# A minibinder against a polyketide cyclase family protein

Target, the polyketide cyclase/dehydrase/lipid transport protein of Gymnodinialimonas phycosphaerae: MIVMTVTARYRKDPDILFAEVLDFDMLRRDLGGLVDYHGLPSGHAFEGQTYSFTPVLWTWFRFPEVHVTSLSIDATAREWRARSVSANMHEMHHLTRIVPDGDSCLWVDRYDMLGPPPGRLMRALSRHIQKAGHRRRRARDIRVKFERP

Starting binder, 73 residues: SSKEEVARHKAALEDVKTEIFQLLSDNDPFNDGDDGGNGEKLSPEDYRARLADLVAQGAVAERKYRDAVAAAQ

Modelled complex:
Amino acid sequence: MIVMTVTARYRKDPDILFAEVLDFDMLRRDLGGLVDYHGLPSGHAFEGQTYSFTPVLWTWFRFPEVHVTSLSIDATAREWRARSVSANMHEMHHLTRIVPDGDSCLWVDRYDMLGPPPGRLMRALSRHIQKAGHRRRRARDIRVKFERP
Amino acid sequence: SSKEEVARHKAALEDVKTEIFQLLSDNDPFNDGDDGGNGEKLSPEDYRARLADLVAQGAVAERKYRDAVAAAQ
């Protein structure tokens, strides 16, 4: 089993941020141009949901289809647990949690890779994609702050 | 032949994918030397430039492959 964690800090209401975690349309928008998620649902994730998508990196590099089950969504704990299966990443458990921390909060993603190791390449790509999403979300948040009179 | 054209462009596309995989593996910041520590290590600037070049080559190769497949139908 291989564990990978990505953490990002936001100065924003943790309930608002958790709603963004669950919003597939924001995910699609935040990563547009880098990763297209063909088949990703619209709207918000919900407990028990099953769905699939095909990631396409850089508009041309298609990866195997990913099948996801939302195992639990706990709005009080601000926690989303999912299980995914794909040919290149195998079985993976994904935990997302928003953790309050003073006047900020932390967006934590933990990936437990339970199948055969996907190799260092897939781990590095996954980490870079998550970090890119956070850079784009933070830039959007900063721009909104400075556009107000 | 059209089959030979499809195979040629498929091979070219796969070669670009292999080069991208090799570049990412050799320069993965989470790879602390498990591959023997003797892979080609690039500066961050050179890594980004090489990756961008390979990504552009991949887009061209993928388009040529798709066109060859369409022409063979």

The site combined an aromatic patch on the target (Trp58, Trp60 and Phe61) with a helical face bearing Arg120, Leu121, Ala124, Leu125 and Arg127. The binder's first helix spanned both surfaces, its second lay against the tryptophans, and the loop between them met the helical face. The structures and binding effects described here are plausible, but all were computed and none was measured. Each mutant was made from the best design so far, called the template.

## The two helices at the aromatic patch

Carrying I20F/G58D, the modelled complex appeared far less stable than that of the starting template. Binder Ile20, in the first helix, had rested against target Trp58 and Trp60, while Gly58, in the second, just grazed Trp60. The mutant could not be placed reliably. A bulky ring and a new carboxylate may both have been hard to fit beside the indoles.

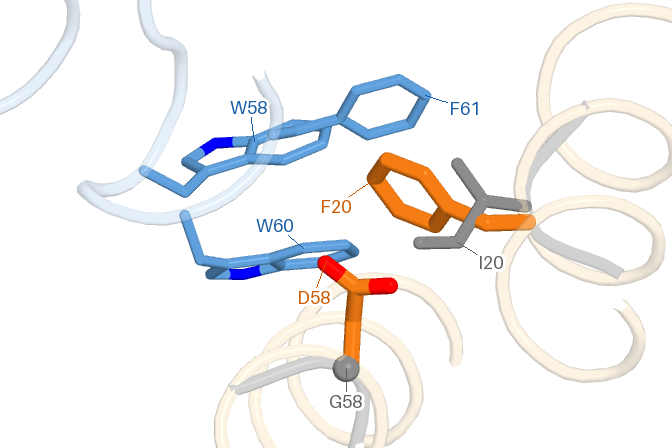
I20F/G58D is laid onto the template's pose near target Trp58, Trp60 and Phe61, with old side chains gray, new ones orange and target residues blue. Throughout, dashed lines are the polar contacts of just the one model drawn; only those that persist from model to model count as bonds in the text.

The L13A/E62Y pair was predicted to reduce affinity, and the template stood. Binder Leu13 and Glu62, one on each helix, had both leaned on target Trp60. No dependable pose emerged, but alanine presumably gave up contact surface, and tyrosine may have crowded the ring.

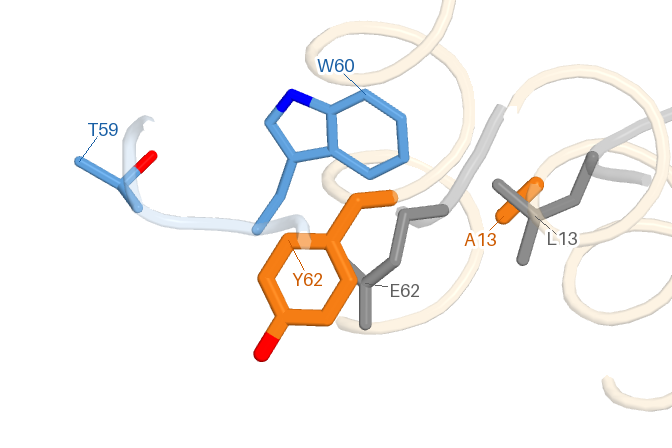
L13A/E62Y is shown with target Thr59 and Trp60.

Computed affinity following F21H/L51V turned out much lower. Binder Phe21 had bridged target Phe61 and Leu121, and binder Leu51 had met Trp58. Histidine is more polar than phenylalanine and valine shorter than leucine, so either could have weakened a hydrophobic contact. The mutant had no well-defined pose and was dropped.

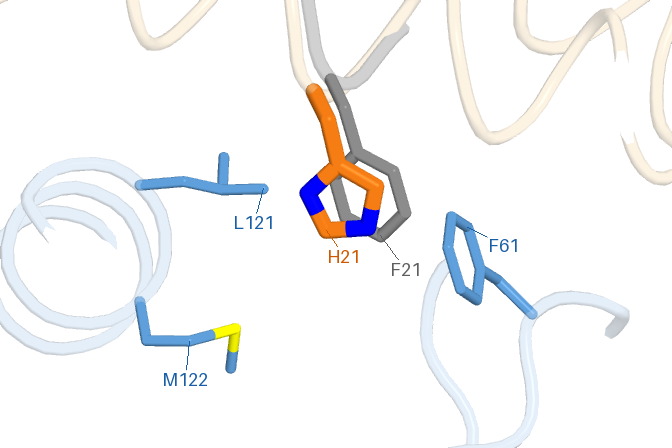
F21H is overlaid on the template's pose beside target Phe61, Leu121 and Met122.

Given I20F/G58N, the mutant was expected to fall far short of the template in binding. Its placement was again uncertain. A neutral amide at binder position 58 failed to rescue the pairing with Phe20, so the earlier aspartate's charge was unlikely to be the whole problem. Crowding near the target tryptophans, from either position, would fit both results.

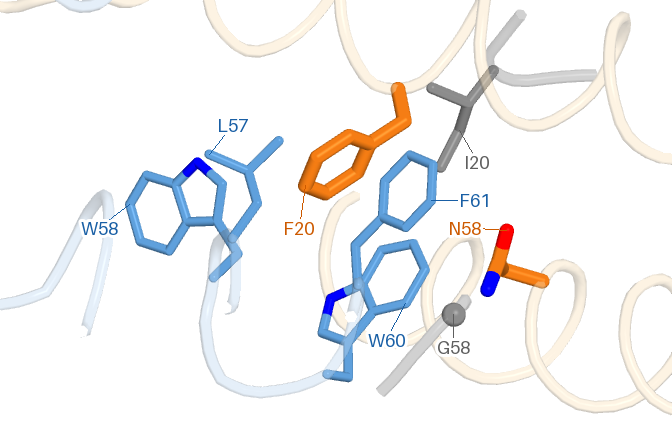
I20F/G58N appears with target Leu57, Trp58, Trp60 and Phe61.

Once the binder acquired A59K/E62S, the complex was predicted to be more stable. Both positions lay in the second helix and contacted target Trp60 before and after. Lysine can lay its methylenes along an indole and offer its charge to the ring face, while serine removed a nearby carboxylate. Either might have helped, though the unchanged contacts did not settle it. This mutant became the template.

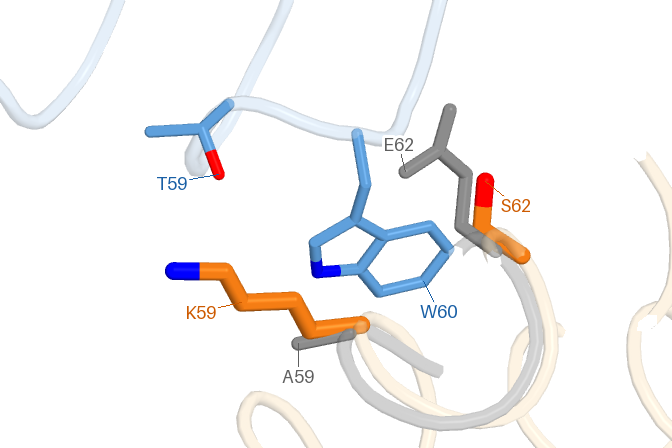
A59K/E62S is shown beside target Thr59 and Trp60.

## The loop beside target Arg127

By the model's reckoning, D28N/N31Y bound about as well as the template, which was retained. In the binder's loop, Asp28 had by now only brushed target Arg127, and Asn28 made no lasting contact. Tyr31 reached target Ala124 and Arg127, whereas Asn31 had lacked a steady partner, and binder Asp32 gained a salt bridge to Arg127. The added contacts brought no clear advantage.

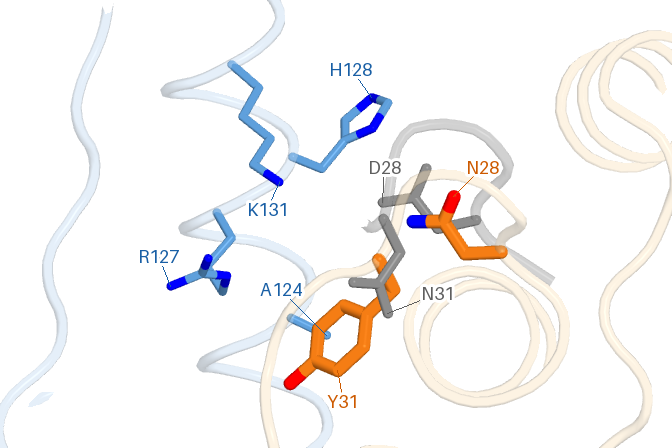
D28N/N31Y is drawn with target Ala124, Arg127, His128 and Lys131.

## The helical core of the interface

Carrying K17A/D26Q, the modelled complex appeared much less stable than the template's and had no convincing pose. Both substitutions fell in the binder's first helix, where Lys17 had lain against target Trp60 and Phe61 and Asp26 had made no consistent contact. Loss of the long lysine side chain was therefore the likelier cause, although it was not tested alone.

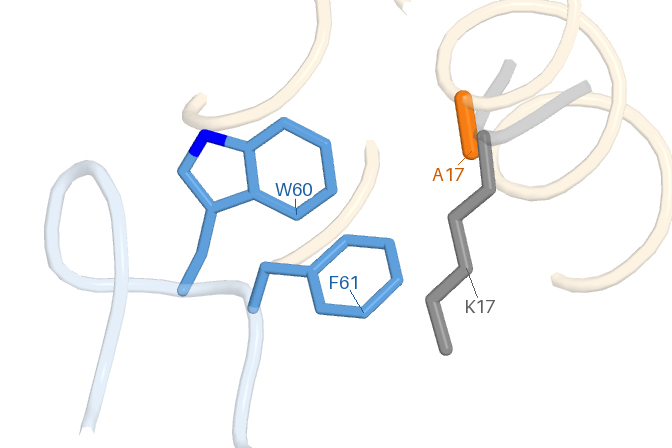
K17A is shown against target Trp60 and Phe61.

K17L/L24Q was predicted to be a strongly affinity-reducing change, and the mutant could not be positioned with confidence. Leucine kept binder position 17 hydrophobic beside target Trp60 and Phe61, but lacked lysine's reach and charge. Glutamine put a polar amide where binder Leu24 had met target Leu125. Either could have accounted for the loss.

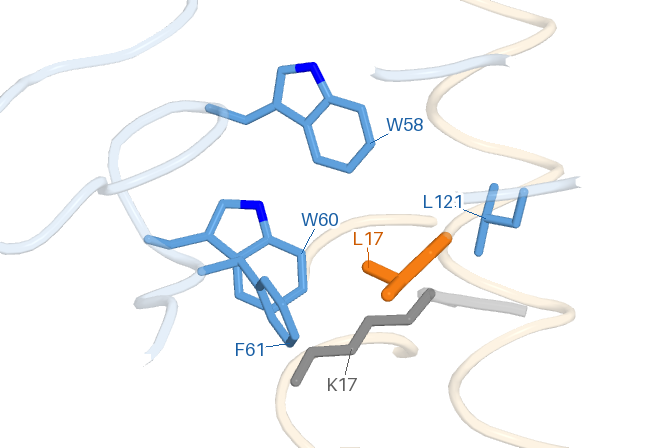
K17L appears among target Trp58, Trp60, Phe61 and Leu121.

Predicted affinity following G58L/K59A turned out far lower, with no reliable pose. The pair returned binder Lys59 to alanine and placed a large side chain where Gly58 had skimmed target Trp60. Every replacement of that glycine had accompanied a large drop, which suggested little room there, but each had come with a second substitution.

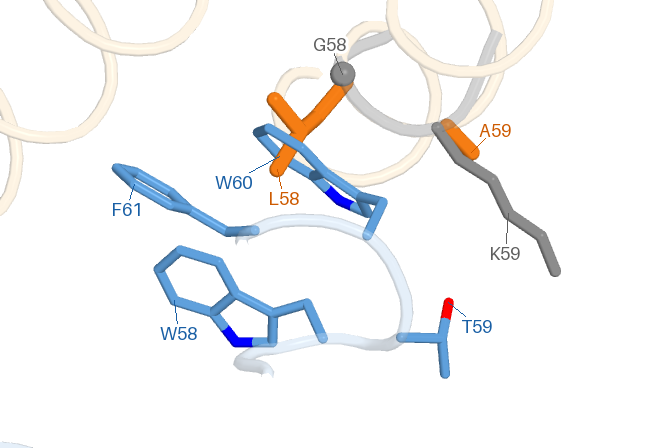
G58L/K59A is laid onto the template's pose near target Trp58, Thr59, Trp60 and Phe61.

Given F21Y/L51I, the binder was expected to hold the target much more weakly than the template did. Binder Tyr21 kept the contact with target Leu121 but lost Phe61. Ile51 made no steady contact, whereas Leu51 had lightly touched target Trp58 and His128. As with histidine, a polar group at position 21 seemed ill suited to its nonpolar neighbours, though both mutants also put a beta-branched residue at 51.

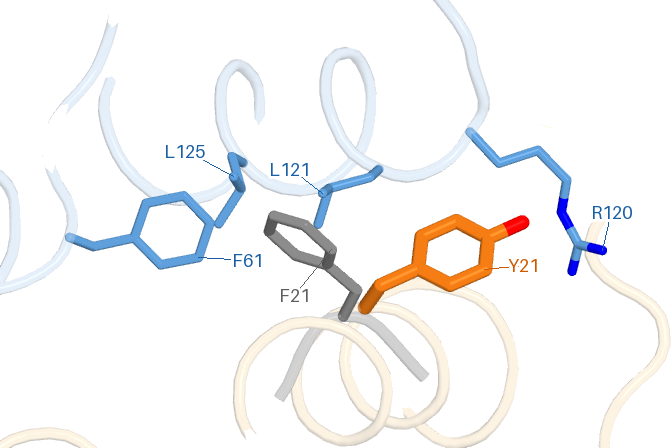
F21Y is shown with target Phe61, Arg120, Leu121 and Leu125.

With L24Q/K59V in the binder, the complex was computed to be far less stable, and its geometry was unresolved. Glutamine again replaced the leucine that had met target Leu125, plausibly spoiling a hydrophobic pairing. Valine, short and a poor helix former, may also have been a weak substitute for binder Lys59 against target Trp60.

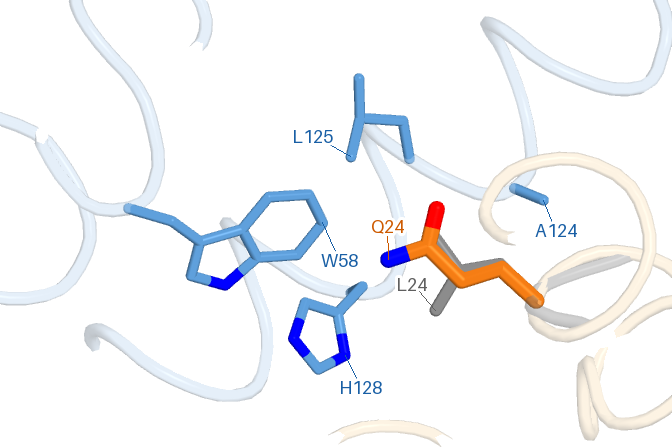
L24Q is overlaid on the template's pose beside target Trp58, Ala124, Leu125 and His128.

## The loop and the rim of target Trp60

By the model's reckoning, N31F/K59E was a weaker binder than the template, which still carried only A59K/E62S. Phe31 in the loop, like the asparagine before it, found no steady partner. Glu59 merely grazed target Thr59 and Trp60, where lysine had rested on the indole. The pose shifted, and binder Phe21 exchanged target Phe61 for Arg120. This was consistent with the ring preferring a cation at position 59.

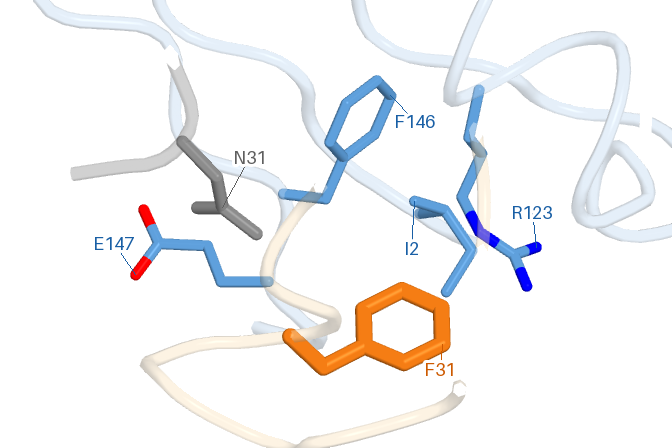
N31F is shown with the old binder laid onto the new pose, along with target Ile2, Arg123, Phe146 and Glu147.

Carrying L13K/F30E, the modelled complex appeared far more stable than the template's. Binder Lys13 kept leucine's contact with target Trp60. In the loop, Phe30 had only skimmed target Lys131, whereas Glu30 settled against Arg127. Elsewhere, binder Val16, Phe21 and Tyr47 gained contacts with target Trp60, Met122 and His128, respectively. An acid probably suited the arginine-rich face, and another lysine may have suited the indole, but their shares could not be separated. Both were carried into the new template.

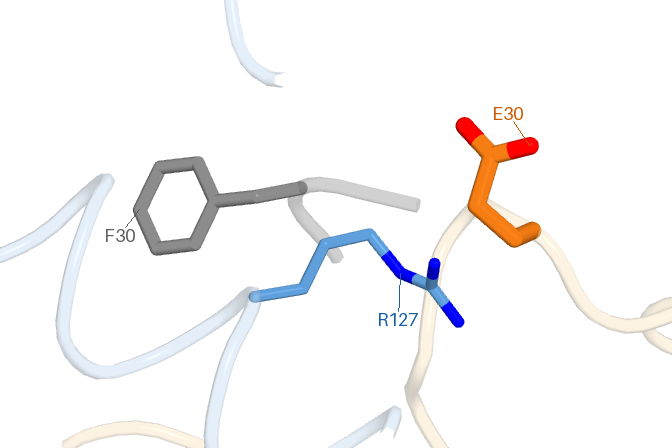
F30E is shown beside target Arg127, with the old binder laid onto the new pose.

## The target helix from Arg120 to His128

F21L/S25F was predicted to be an affinity-enhancing change. Binder Phe21 had touched target Phe61, Phe63, Leu121, Met122 and Leu125, and the smaller leucine kept Phe61 and Leu121. One turn along, Phe25 traded serine's hydrogen bond to target Arg120 for packing against Arg120 and Leu121. In the binder's loop, Pro29 gained contact with Arg127, and Glu30 formed a salt bridge to Arg123. Position 21 thus did not need a ring, at least with Phe25 supplying nonpolar surface nearby. This mutant became the template.

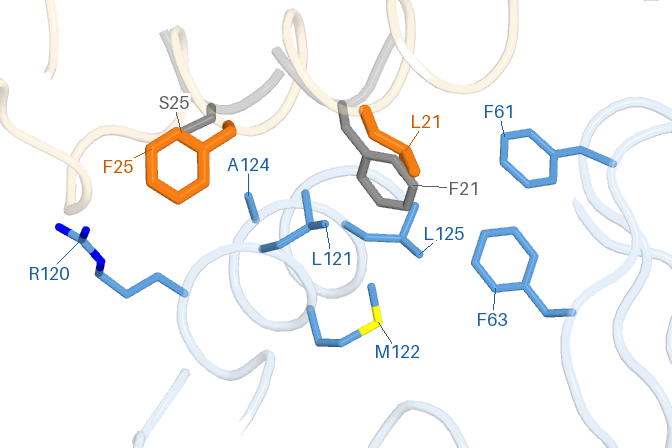
F21L/S25F is drawn with target Phe61, Phe63, Arg120, Leu121, Met122 and Leu125.

Computed affinity following I20M/L24Y turned out much lower, and no trustworthy pose remained. Binder Ile20 had fitted against target Trp58 and Trp60, and Leu24 against Leu125 and His128. Methionine is longer and more flexible than isoleucine, and tyrosine larger and more polar than leucine. Taken with the earlier mutants, this suggested that both positions suited compact, branched aliphatic side chains.

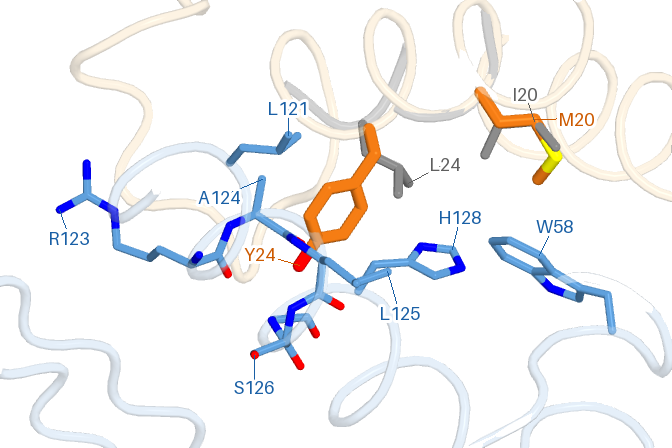
I20M/L24Y is laid onto the template's pose near target Trp58, Leu121, Ala124, Leu125 and His128.

Given Y47R/S62G, the mutant was expected to fall far below the template in binding, and it could not be placed with any certainty. Binder Tyr47 had both leaned on target His128 and hydrogen bonded to it. Arginine removed that ring and brought positive charge toward an already basic face. Glycine removed the Ser62 side chain beside target Trp60 and may also have loosened the binder's second helix. Neither substitution was kept.

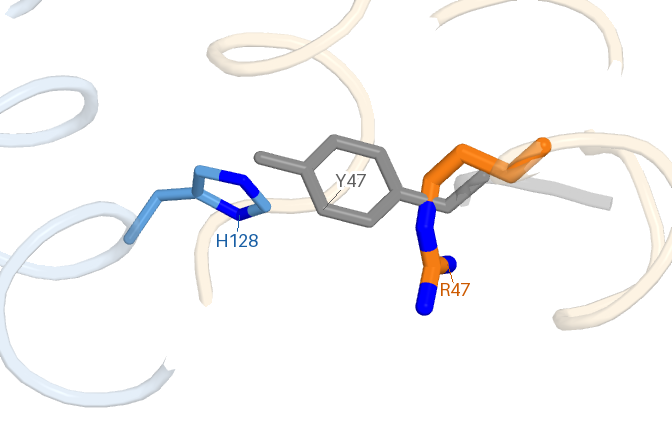
Y47R is shown with target His128.

## The interface as a whole

The best design carried L13K/F21L/S25F/F30E/A59K/E62S. It was predicted to bind far better than the starting binder, with a confidently modelled interface.

Its sequence: SSKEEVARHKAAKEDVKTEILQLLFDNDPENDGDDGGNGEKLSPEDYRARLADLVAQGKVASRKYRDAVAAAQ

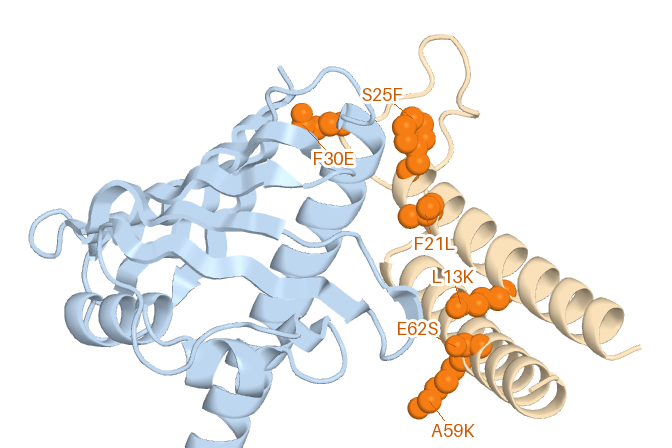
The whole final complex is shown with the target pale blue, the binder pale orange and the side chains that differ from the start as orange spheres.

The predictions favored a binder that surrounded target Trp60, using lysines at binder positions 13, 17 and 59, aliphatic Val16 and Ile20, and a small serine at 62. Binder Val55 added a backbone hydrogen bond to Trp60 and joined Ile20 and Leu51 against target Trp58. Along the target helix, they favored nonpolar side chains at binder positions 21, 24 and 25, tyrosine at 47 for His128, and an acidic loop, with Asp28 paired to Arg127 and Glu30 to both Arg123 and Arg127.

Because the substitutions came in pairs, each single-position preference remained an inference. With that reservation, the predictions argued against adding a side chain at binder Gly58, reshaping Ile20 or Leu51, putting polar groups at 21 or 24, and giving up Lys17, Tyr47 or Lys59.